User: I have a nanobody designed against the RNA 2',3'-cyclic phosphodiesterase of Methylacidiphilum. How does it sit on its target?

Target: MNHSKDLKEEEKKERFFFAFWPDENLQSLLSKQAKDLFPKIEGRAIPQDSLHITVLFLGWTLPSLIDEITKQIPSFLKPEGFPLSLPFDKAVFKKKGKEGIIWFEATLVPLALEKLIKELIQLMIHKKVDFQAYDKFIPHITVFRHVSYKSVPDNMKKNQPIILPTPFELTIEALHLVRSELRPSGSHYTKIWSYSLKQ

Starting nanobody: EVQLLESGGGEVQPGGSLRLSCAASGFTIHLFKMSWYRQAPGKQREWVSHIRTNEATEYAESVKGRFTISRDNAKNTLYLQMSSLRAEDTAVYYCARSAMSGGELVDVWGQGTLVTVKP

Backbone model:
Amino acid sequence: MNHSKDLKEEEKKERFFFAFWPDENLQSLLSKQAKDLFPKIEGRAIPQDSLHITVLFLGWTLPSLIDEITKQIPSFLKPEGFPLSLPFDKAVFKKKGKEGIIWFEATLVPLALEKLIKELIQLMIHKKVDFQAYDKFIPHITVFRHVSYKSVPDNMKKNQPIILPTPFELTIEALHLVRSELRPSGSHYTKIWSYSLKQ
Amino acid sequence: EVQLLESGGGEVQPGGSLRLSCAASGFTIHLFKMSWYRQAPGKQREWVSHIRTNEATEYAESVKGRFTISRDNAKNTLYLQMSSLRAEDTAVYYCARSAMSGGELVDVWGQGTLVTVKP
């Protein structure tokens, strides 16, 4: 029989991801531009303080394993070419059945960013942390989710992006680890750890 | 081009064993959650097993203890070792890759390989 008095409280998995996070001024401008571009969109606008770029989604992971990997990141990552400026010039609709997502999309993927993501994935593999990869990483900032297809402008239904009237740049100089809590009103995000990429 | 190609199907007696293979091309197999599904004639396609990027495995109750999912990262190949086969295991078996969106949606299917367990 297990000694119940000696058992620690069972640790529960939580949802985590790595992200780049715009500052409050940029988030305000992005939220305003999204509303101005899509005044008739039927969907959920992403809250201003939740606008971000997801770098690598980890899903449901033990917090103790998260603590372990964050301690190893300073010695494992070799960031080169940071800080870097990531330009954004278009809005894109991504259809998902009868619904979709609208995001602002970067003009290109710098090699320094691709290298950083590969290094992160190598660490996740080494520490046996579950993650979700893409065939191609496309840096983007989601502005609307659960978008009704019928409310989408006609040109975006034909896979045509909308050119942003106010293109912007995001300076990437830190990597954040974010905890995600699912609530009835949408996800709530907490930055629990940050790492400077400045050399 | 992203592709999955299954092989290793065939006829087997009850209680027998088979190993299915799924060769992946156009992507790196260990960066994705990979799954096996099966479809008996006239039935809906059903989940059999998956392996996650952290190598955690799960199985449908009907195959637990009899089937083992694995992969060889150097060969970029997924496997399903099947043992103690039964007539109800007769189906076309499909290799599948999960999409990033939620991790449960399949975005790439193989063509399938037929497994027949003779009565």

Model: It lies mainly along a target loop running from Lys128 to Asp135, with both chains numbered sequentially rather than by an antibody scheme. In CDR1, Leu31 rests on target Phe131, and Phe32 on target Ala133 and Tyr134. In CDR2, Arg52, Thr53 and Asn54 gather around target Asp130. In CDR3, Arg97 forms a salt bridge with target Asp135, Met100 lies against target Ala133 and Tyr134, and Ser101 hydrogen-bonds to target Lys96. All structures and outcomes here are computed predictions, unconfirmed by experiment.

User: Each step modifies the incumbent, the best binder so far. What happens with tyrosine in place of Thr53?

Model: Predicted affinity falls sharply. Thr53 hydrogen-bonds to target Asp130 and the backbone of Phe131, and also packs against Phe131. The variant has no reliable pose. Tyrosine keeps a hydroxyl, but probably holds it too far out, on too bulky a ring.

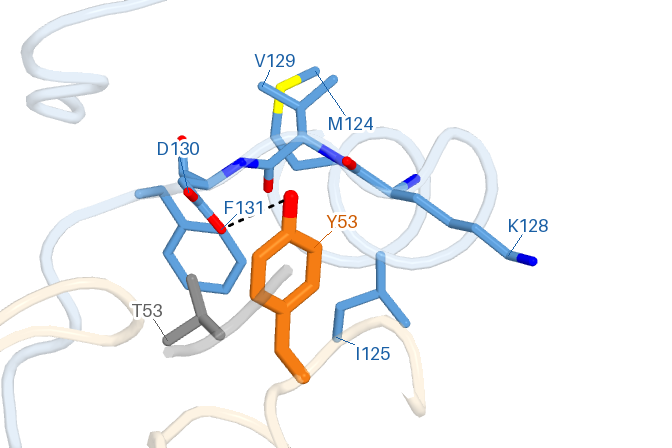
Tyrosine (orange) in place of Thr53 (gray), with target residues including Asp130 and Phe131 in blue. The close-ups each come from a single predicted structure, whose polar contacts are dashed; the description keeps to bonds found in a majority of the models.

User: And glutamine in place of Leu31?

Model: It ranks far worse. Leucine's contact with target Phe131 gives way to an uncertain binding arrangement. A polar amide is plausibly a poor partner for that hydrophobic ring.

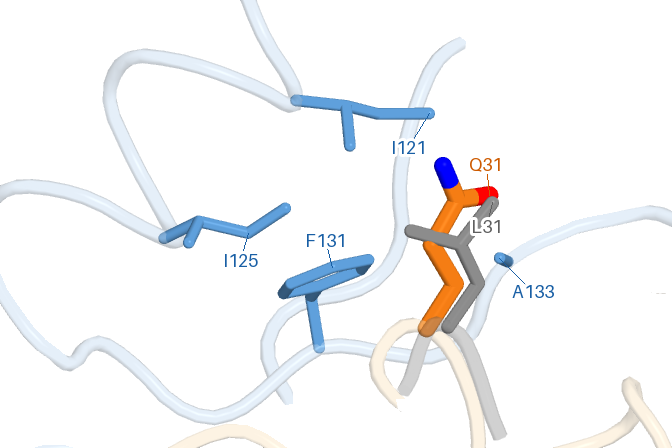
Glutamine in place of Leu31, with target Ile121, Ile125, Phe131 and Ala133.

User: What about isoleucine in place of Ser101?

Model: This replacement is predicted to be neutral, and the incumbent stays. The hydrogen bond to target Lys96 disappears and isoleucine only grazes target Tyr134, which suggests that the bond contributes little.

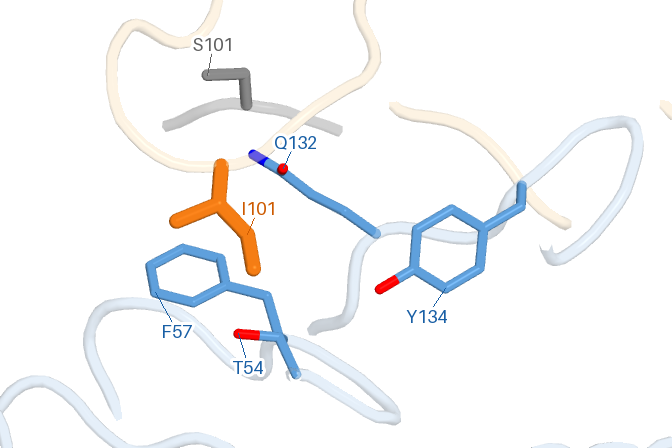
Isoleucine in place of Ser101, with target Phe57, Gln132 and Tyr134, the old binder overlaid on the new pose.

User: How does aspartate in place of Leu31 fare?

Model: The nanobody is predicted to bind much more weakly. It cannot be placed with confidence, so the reason is an inference: like glutamine, aspartate offers a polar group where leucine meets target Phe131, and its charge is costly to shield from water.

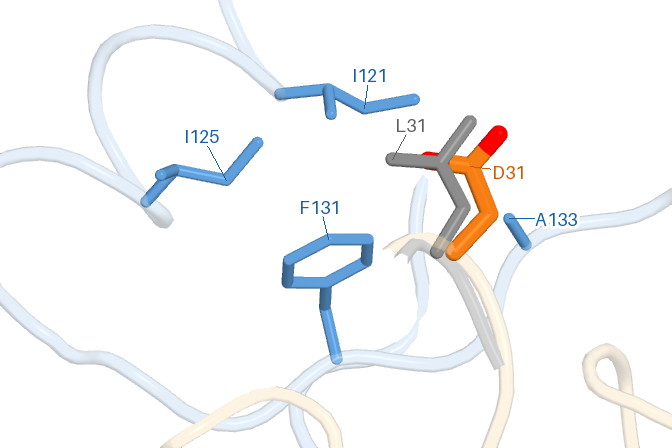
Aspartate in place of Leu31, overlaid on the earlier pose, with target Ile121, Ile125 and Phe131.

User: Suppose we combine proline in place of Phe27, glutamate in place of Phe32 and serine in place of Gly102.

Model: Together they are predicted to be strongly deleterious. In the incumbent, Phe32 covers target Ala133 and Tyr134, while Phe27 and Gly102 merely brush target Asp135 and Gln132, respectively. No dependable pose remains. Losing the ring at 32 could be responsible, but proline might also distort CDR1.

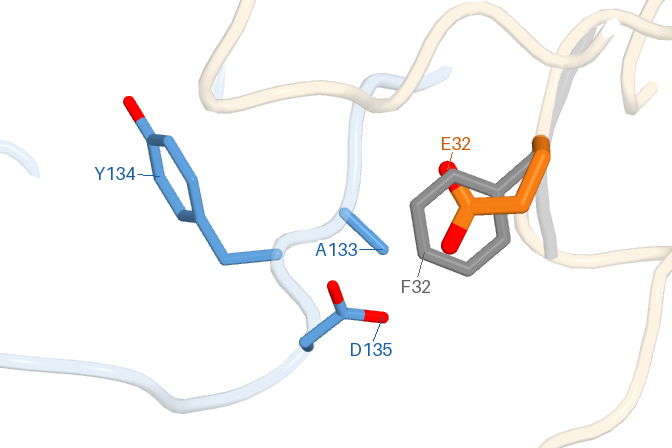
Glutamate in place of Phe32, overlaid on the earlier pose, with target Ala133, Tyr134 and Asp135.

User: What of isoleucine in place of Leu31, glycine in place of Phe32 and phenylalanine in place of Arg97?

Model: Predicted affinity falls steeply, and the pose becomes uncertain. Glycine has no side chain to lay on target Ala133 and Tyr134, phenylalanine cannot form a salt bridge with target Asp135, and isoleucine changes the shape offered to target Phe131. Their effects cannot be separated.

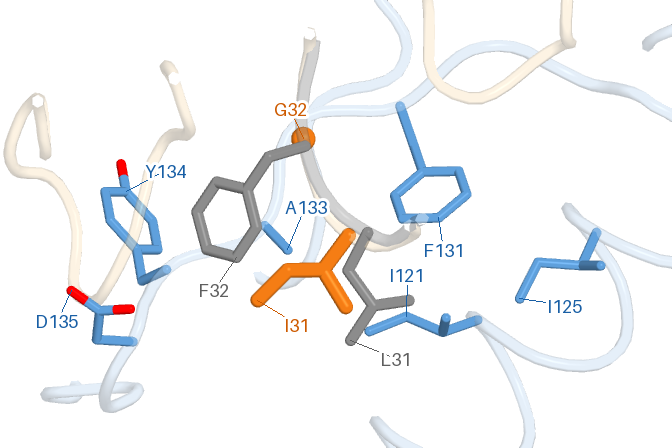
Isoleucine in place of Leu31 and glycine in place of Phe32, overlaid on the earlier pose, with target Phe131, Ala133 and Tyr134.

User: And tyrosine in place of Phe32, valine in place of Thr53 and tyrosine in place of Arg97?

Model: That ranks far worse, with no trustworthy placement. Position 32 stays aromatic, but valine lacks threonine's hydroxyl for bonding near target Asp130 and Phe131, and position 97 loses the charge that pairs with target Asp135. Either loss could matter.

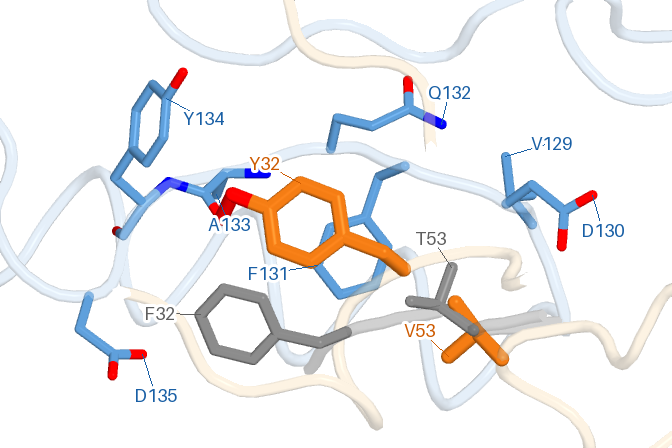
Tyrosine in place of Phe32 and valine in place of Thr53, with target Val129 through Asp135.

User: Consider asparagine in place of Arg52, valine in place of Met100 and proline in place of Gly103.

Model: The variant is predicted to bind more weakly. Asn52 still touches target Asp130, without the salt bridge. Val100 keeps target Tyr134 but loses Ala133, and Pro103 gives up glycine's faint contact with target Gln132. These losses may add up.

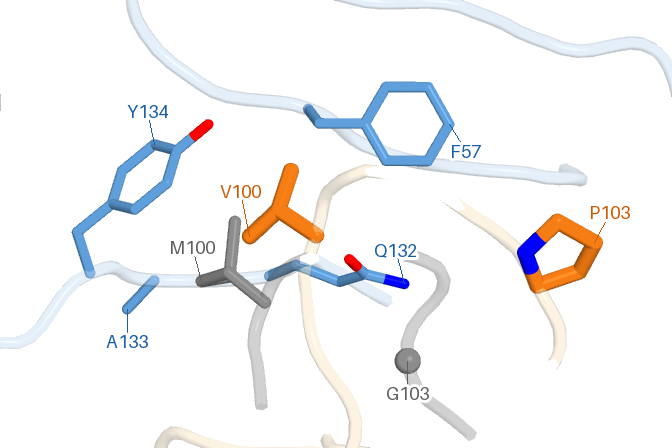
Valine in place of Met100 and proline in place of Gly103, with target Phe57, Gln132, Ala133 and Tyr134.

User: What does glycine in place of Glu104 do?

Model: Predicted affinity rises greatly, making this the incumbent. The glutamate has no stable target contact and glycine only skims target Gln132, so the benefit looks indirect. Elsewhere in CDR3, Met100 gains a backbone-to-backbone hydrogen bond with target Ala133, Arg97 now packs against target Asp135, and Ser101 bonds to that aspartate's backbone. In CDR1, Leu31 loses its packing on target Phe131, and Phe32 on target Ala133. Glycine's flexibility, or the removal of a negative charge, may let CDR3 settle along the target loop.

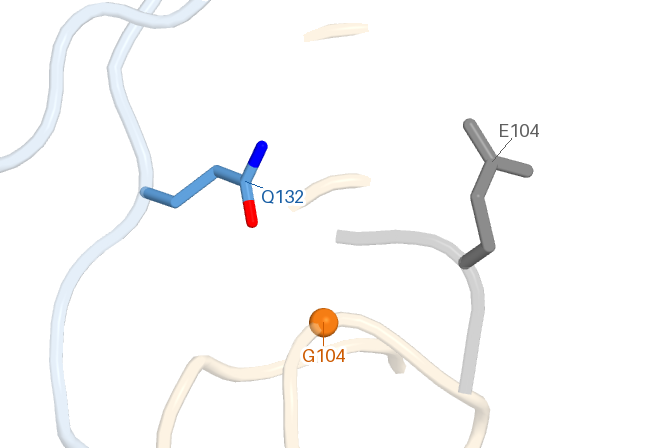
Glycine in place of Glu104, with target Gln132, the old binder overlaid on the new pose.

User: With Gly104 carried forward, what about asparagine in place of His30, arginine in place of Lys33 and arginine in place of Ser101?

Model: This step is predicted to be very harmful. Arg101 loses serine's bond to the backbone of target Asp135 and scarcely reaches target Gln132. Asn30 drops a slight contact with target Ile125, and position 33 makes no steady contact either way. Phe32 regains target Ala133, but Arg97 and Met100 lose some packing. A disturbed CDR3 is plausible, though no single replacement can be blamed.

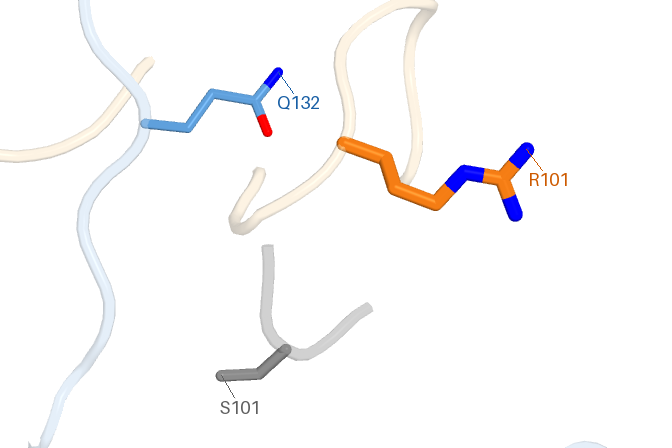
Arginine in place of Ser101, with target Gln132, the old binder overlaid on the new pose.

User: How about alanine in place of Thr28, aspartate in place of Gly102 and asparagine in place of Asp107?

Model: It ranks about the same and is not kept. None of the old residues steadily contacts the target, nor does Ala28. Asp102 brushes target Lys96 and Asn107 hydrogen-bonds to target Asp135, while Arg97 loses packing on that aspartate and Met100 on target Ala133. Gains and losses may cancel.

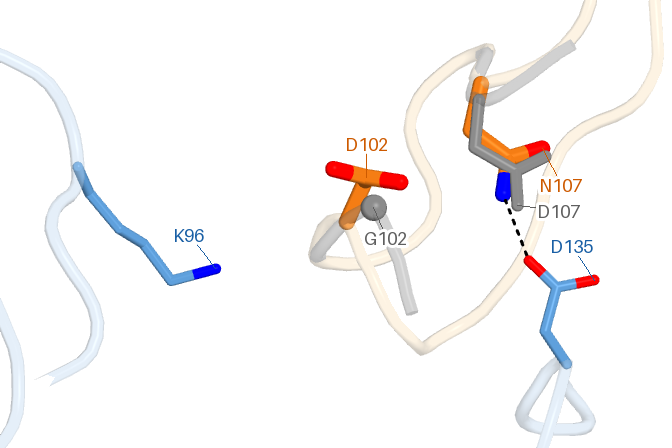
Aspartate in place of Gly102 and asparagine in place of Asp107, with target Lys96 and Asp135.

User: And histidine in place of Arg52, lysine in place of Arg97 and serine in place of Gly103?

Model: Predicted affinity falls a long way, and no clear pose emerges. The arginines form salt bridges with target Asp130 and Asp135, while Gly103 lightly touches target Lys96. Histidine is mostly uncharged and lysine lacks arginine's broad hydrogen-bonding head, so both bridges may suffer.

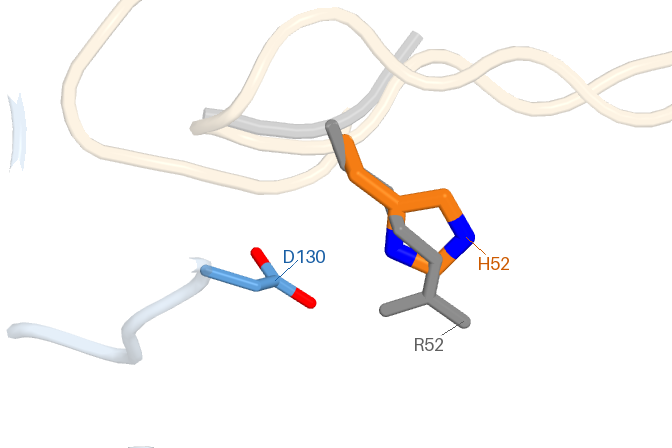
Histidine in place of Arg52, with target Asp130.

User: What about isoleucine in place of Thr53, alone?

Model: It is predicted to be strongly deleterious, leaving the nanobody's position unresolved. Isoleucine is branched like threonine, but larger and without a hydroxyl. Taken with the tyrosine result, this suggests that target Asp130 and Phe131 favor a small hydrogen-bonding partner.

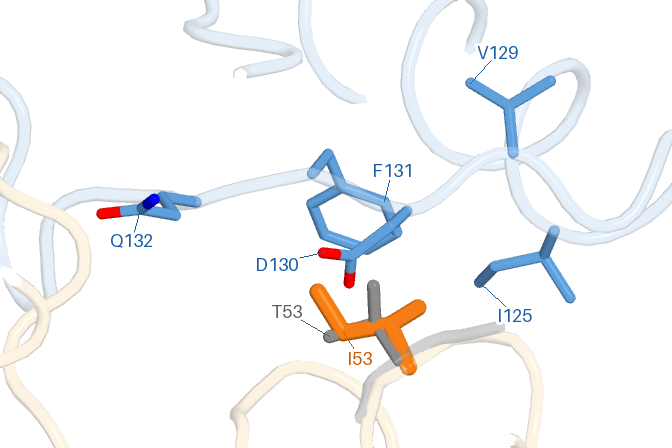
Isoleucine in place of Thr53, overlaid on the earlier pose, with target Val129, Asp130 and Phe131.

User: Take histidine in place of Thr53, serine in place of Ala99 and glycine in place of Ser101.

Model: The combination ranks far worse and yields no credible pose. Histidine can hydrogen-bond, but may not fit threonine's spot by target Asp130 and Phe131. Ser101's bond to target Asp135 and Ala99's slight contact with target Ala133 are also at stake, so the cause stays open.

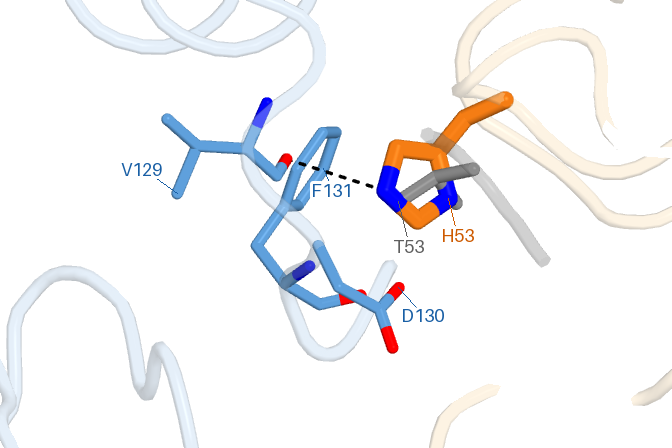
Histidine in place of Thr53, with target Val129, Asp130 and Phe131.

User: What comes of threonine in place of Ser98, aspartate in place of Gly102 and asparagine in place of Asp107?

Model: This design is predicted to bind more tightly and becomes the incumbent. Position 102, previously without a steady partner, now packs against target Lys94, while 98 and 107 still have none. Phe32 gains packing on target Ala133, Ala99 on target Asp135 and Leu105 on target Gln132. Met100's packing on target Ala133 and Ser101's bond to target Asp135 are lost.

The same replacements at 102 and 107 are predicted to be neutral alongside Ala28. Thr98 may therefore help by shaping CDR3, or Ala28 may mask a benefit from the other two.

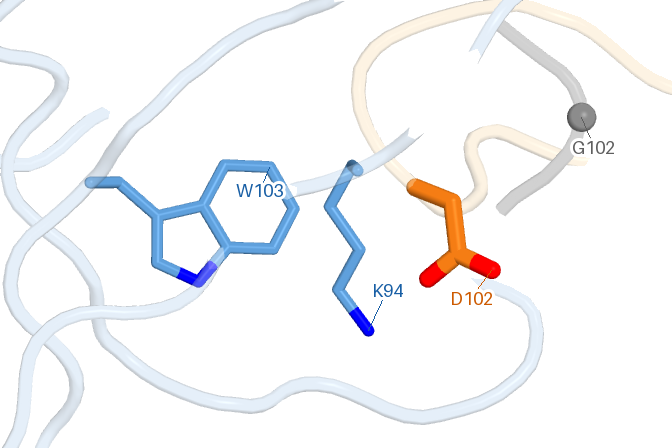
Aspartate in place of Gly102, with target Lys94 and Trp103, the old binder overlaid on the new pose.

User: Keeping those three, what does tyrosine in place of Asn54 do?

Model: Predicted affinity falls markedly. Tyrosine lies against target Lys128, Val129 and Asp130, as asparagine does, but the binder's Thr53 loses its hydrogen bond to the backbone of target Phe131. The larger ring may push its neighbour out of alignment.

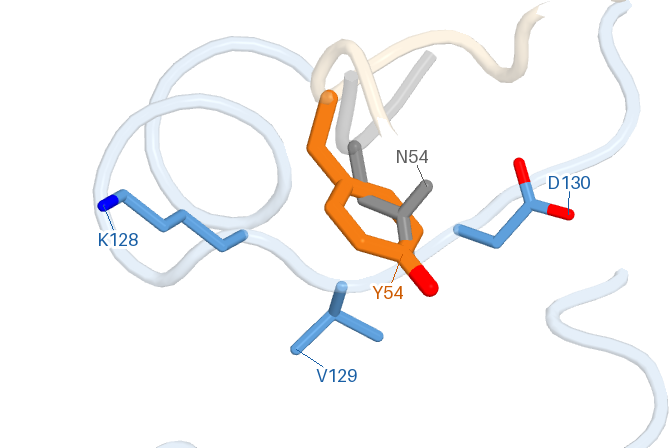
Tyrosine in place of Asn54, with target Lys128, Val129 and Asp130.

User: And histidine in place of Arg97, with tryptophan in place of both Met100 and Gly103?

Model: It ranks worse. Trp100 preserves methionine's contacts, and the binder's Trp103 spreads over target Lys94, Lys95, Lys96 and Ile101, where glycine hardly touches that isoleucine. Phe32 gains target Tyr134, and Asp102 trades target Lys94 for His140. However, His97 offers target Asp135 only a hydrogen bond, and losing the salt bridge may outweigh the added surface.

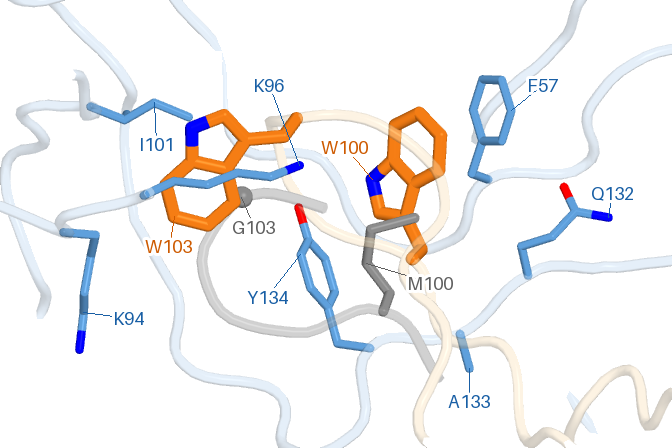
Tryptophan in place of both Met100 and Gly103, with target Phe57, Lys94, Lys96, Ile101 and Tyr134.

User: What about valine in place of each of Leu31, Thr53 and Asn54?

Model: The result is predicted to bind far more weakly. Val31 packs against target Ile121 and Phe131, which leucine only brushes in the incumbent, and Val54 keeps asparagine's partners. Val53 still rests on target Phe131 but loses the hydrogen bonds to it and to target Asp130. That is the likeliest cause, although this step does not isolate it.

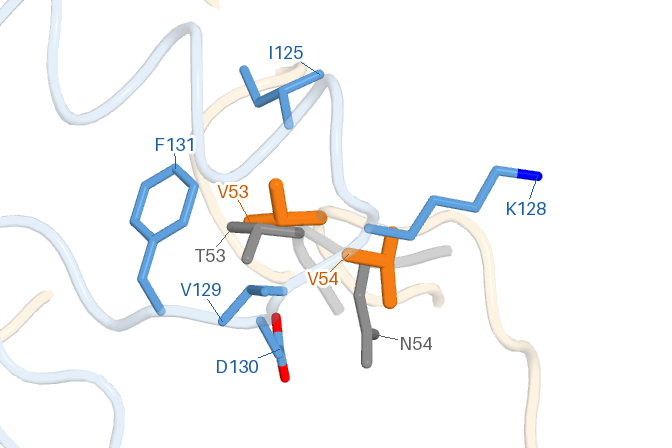
Valine in place of both Asn54 and Thr53, with target Lys128, Val129, Asp130 and Phe131.

User: Which design is best overall?

Model: The one with threonine in place of Ser98, aspartate in place of Gly102, glycine in place of Glu104 and asparagine in place of Asp107, all in CDR3. It ranks far better than the start, and its predicted interface is confident.

Its sequence: EVQLLESGGGEVQPGGSLRLSCAASGFTIHLFKMSWYRQAPGKQREWVSHIRTNEATEYAESVKGRFTISRDNAKNTLYLQMSSLRAEDTAVYYCARTAMSDGGLVNVWGQGTLVTVKP

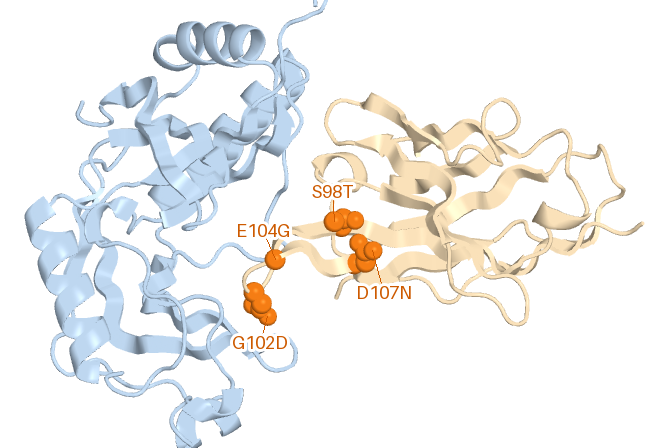
The whole final complex, with the target pale blue, the binder pale orange and side chains that differ from the start as orange spheres.

User: So what does this target want from a binder?

Model: The predictions favor a binder that hydrogen-bonds to the backbone of the target's Lys128 to Asp135 loop and matches both its aspartates. Small, hydroxyl-bearing Thr53 is the clearest preference, since every variant replacing it ranks far worse. Arg52 pairs with target Asp130 and Arg97 with target Asp135, though the evidence for these arginines comes only from combined replacements.

Hydrophobic side chains surround these polar contacts. Phe32 rests on target Ala133 and Asp135, while Met100 lies against target Phe57, Gln132 and Tyr134 and bonds through its backbone to target Ala133. The predictions also favor glycine at binder position 104, and Thr98, Asp102 and Asn107 as a set, probably for how they seat CDR3.

They argue against polar or charged residues at binder position 31, bulky or purely hydrophobic ones at 53, a large ring at 54, and giving up a salt bridge for more contact surface.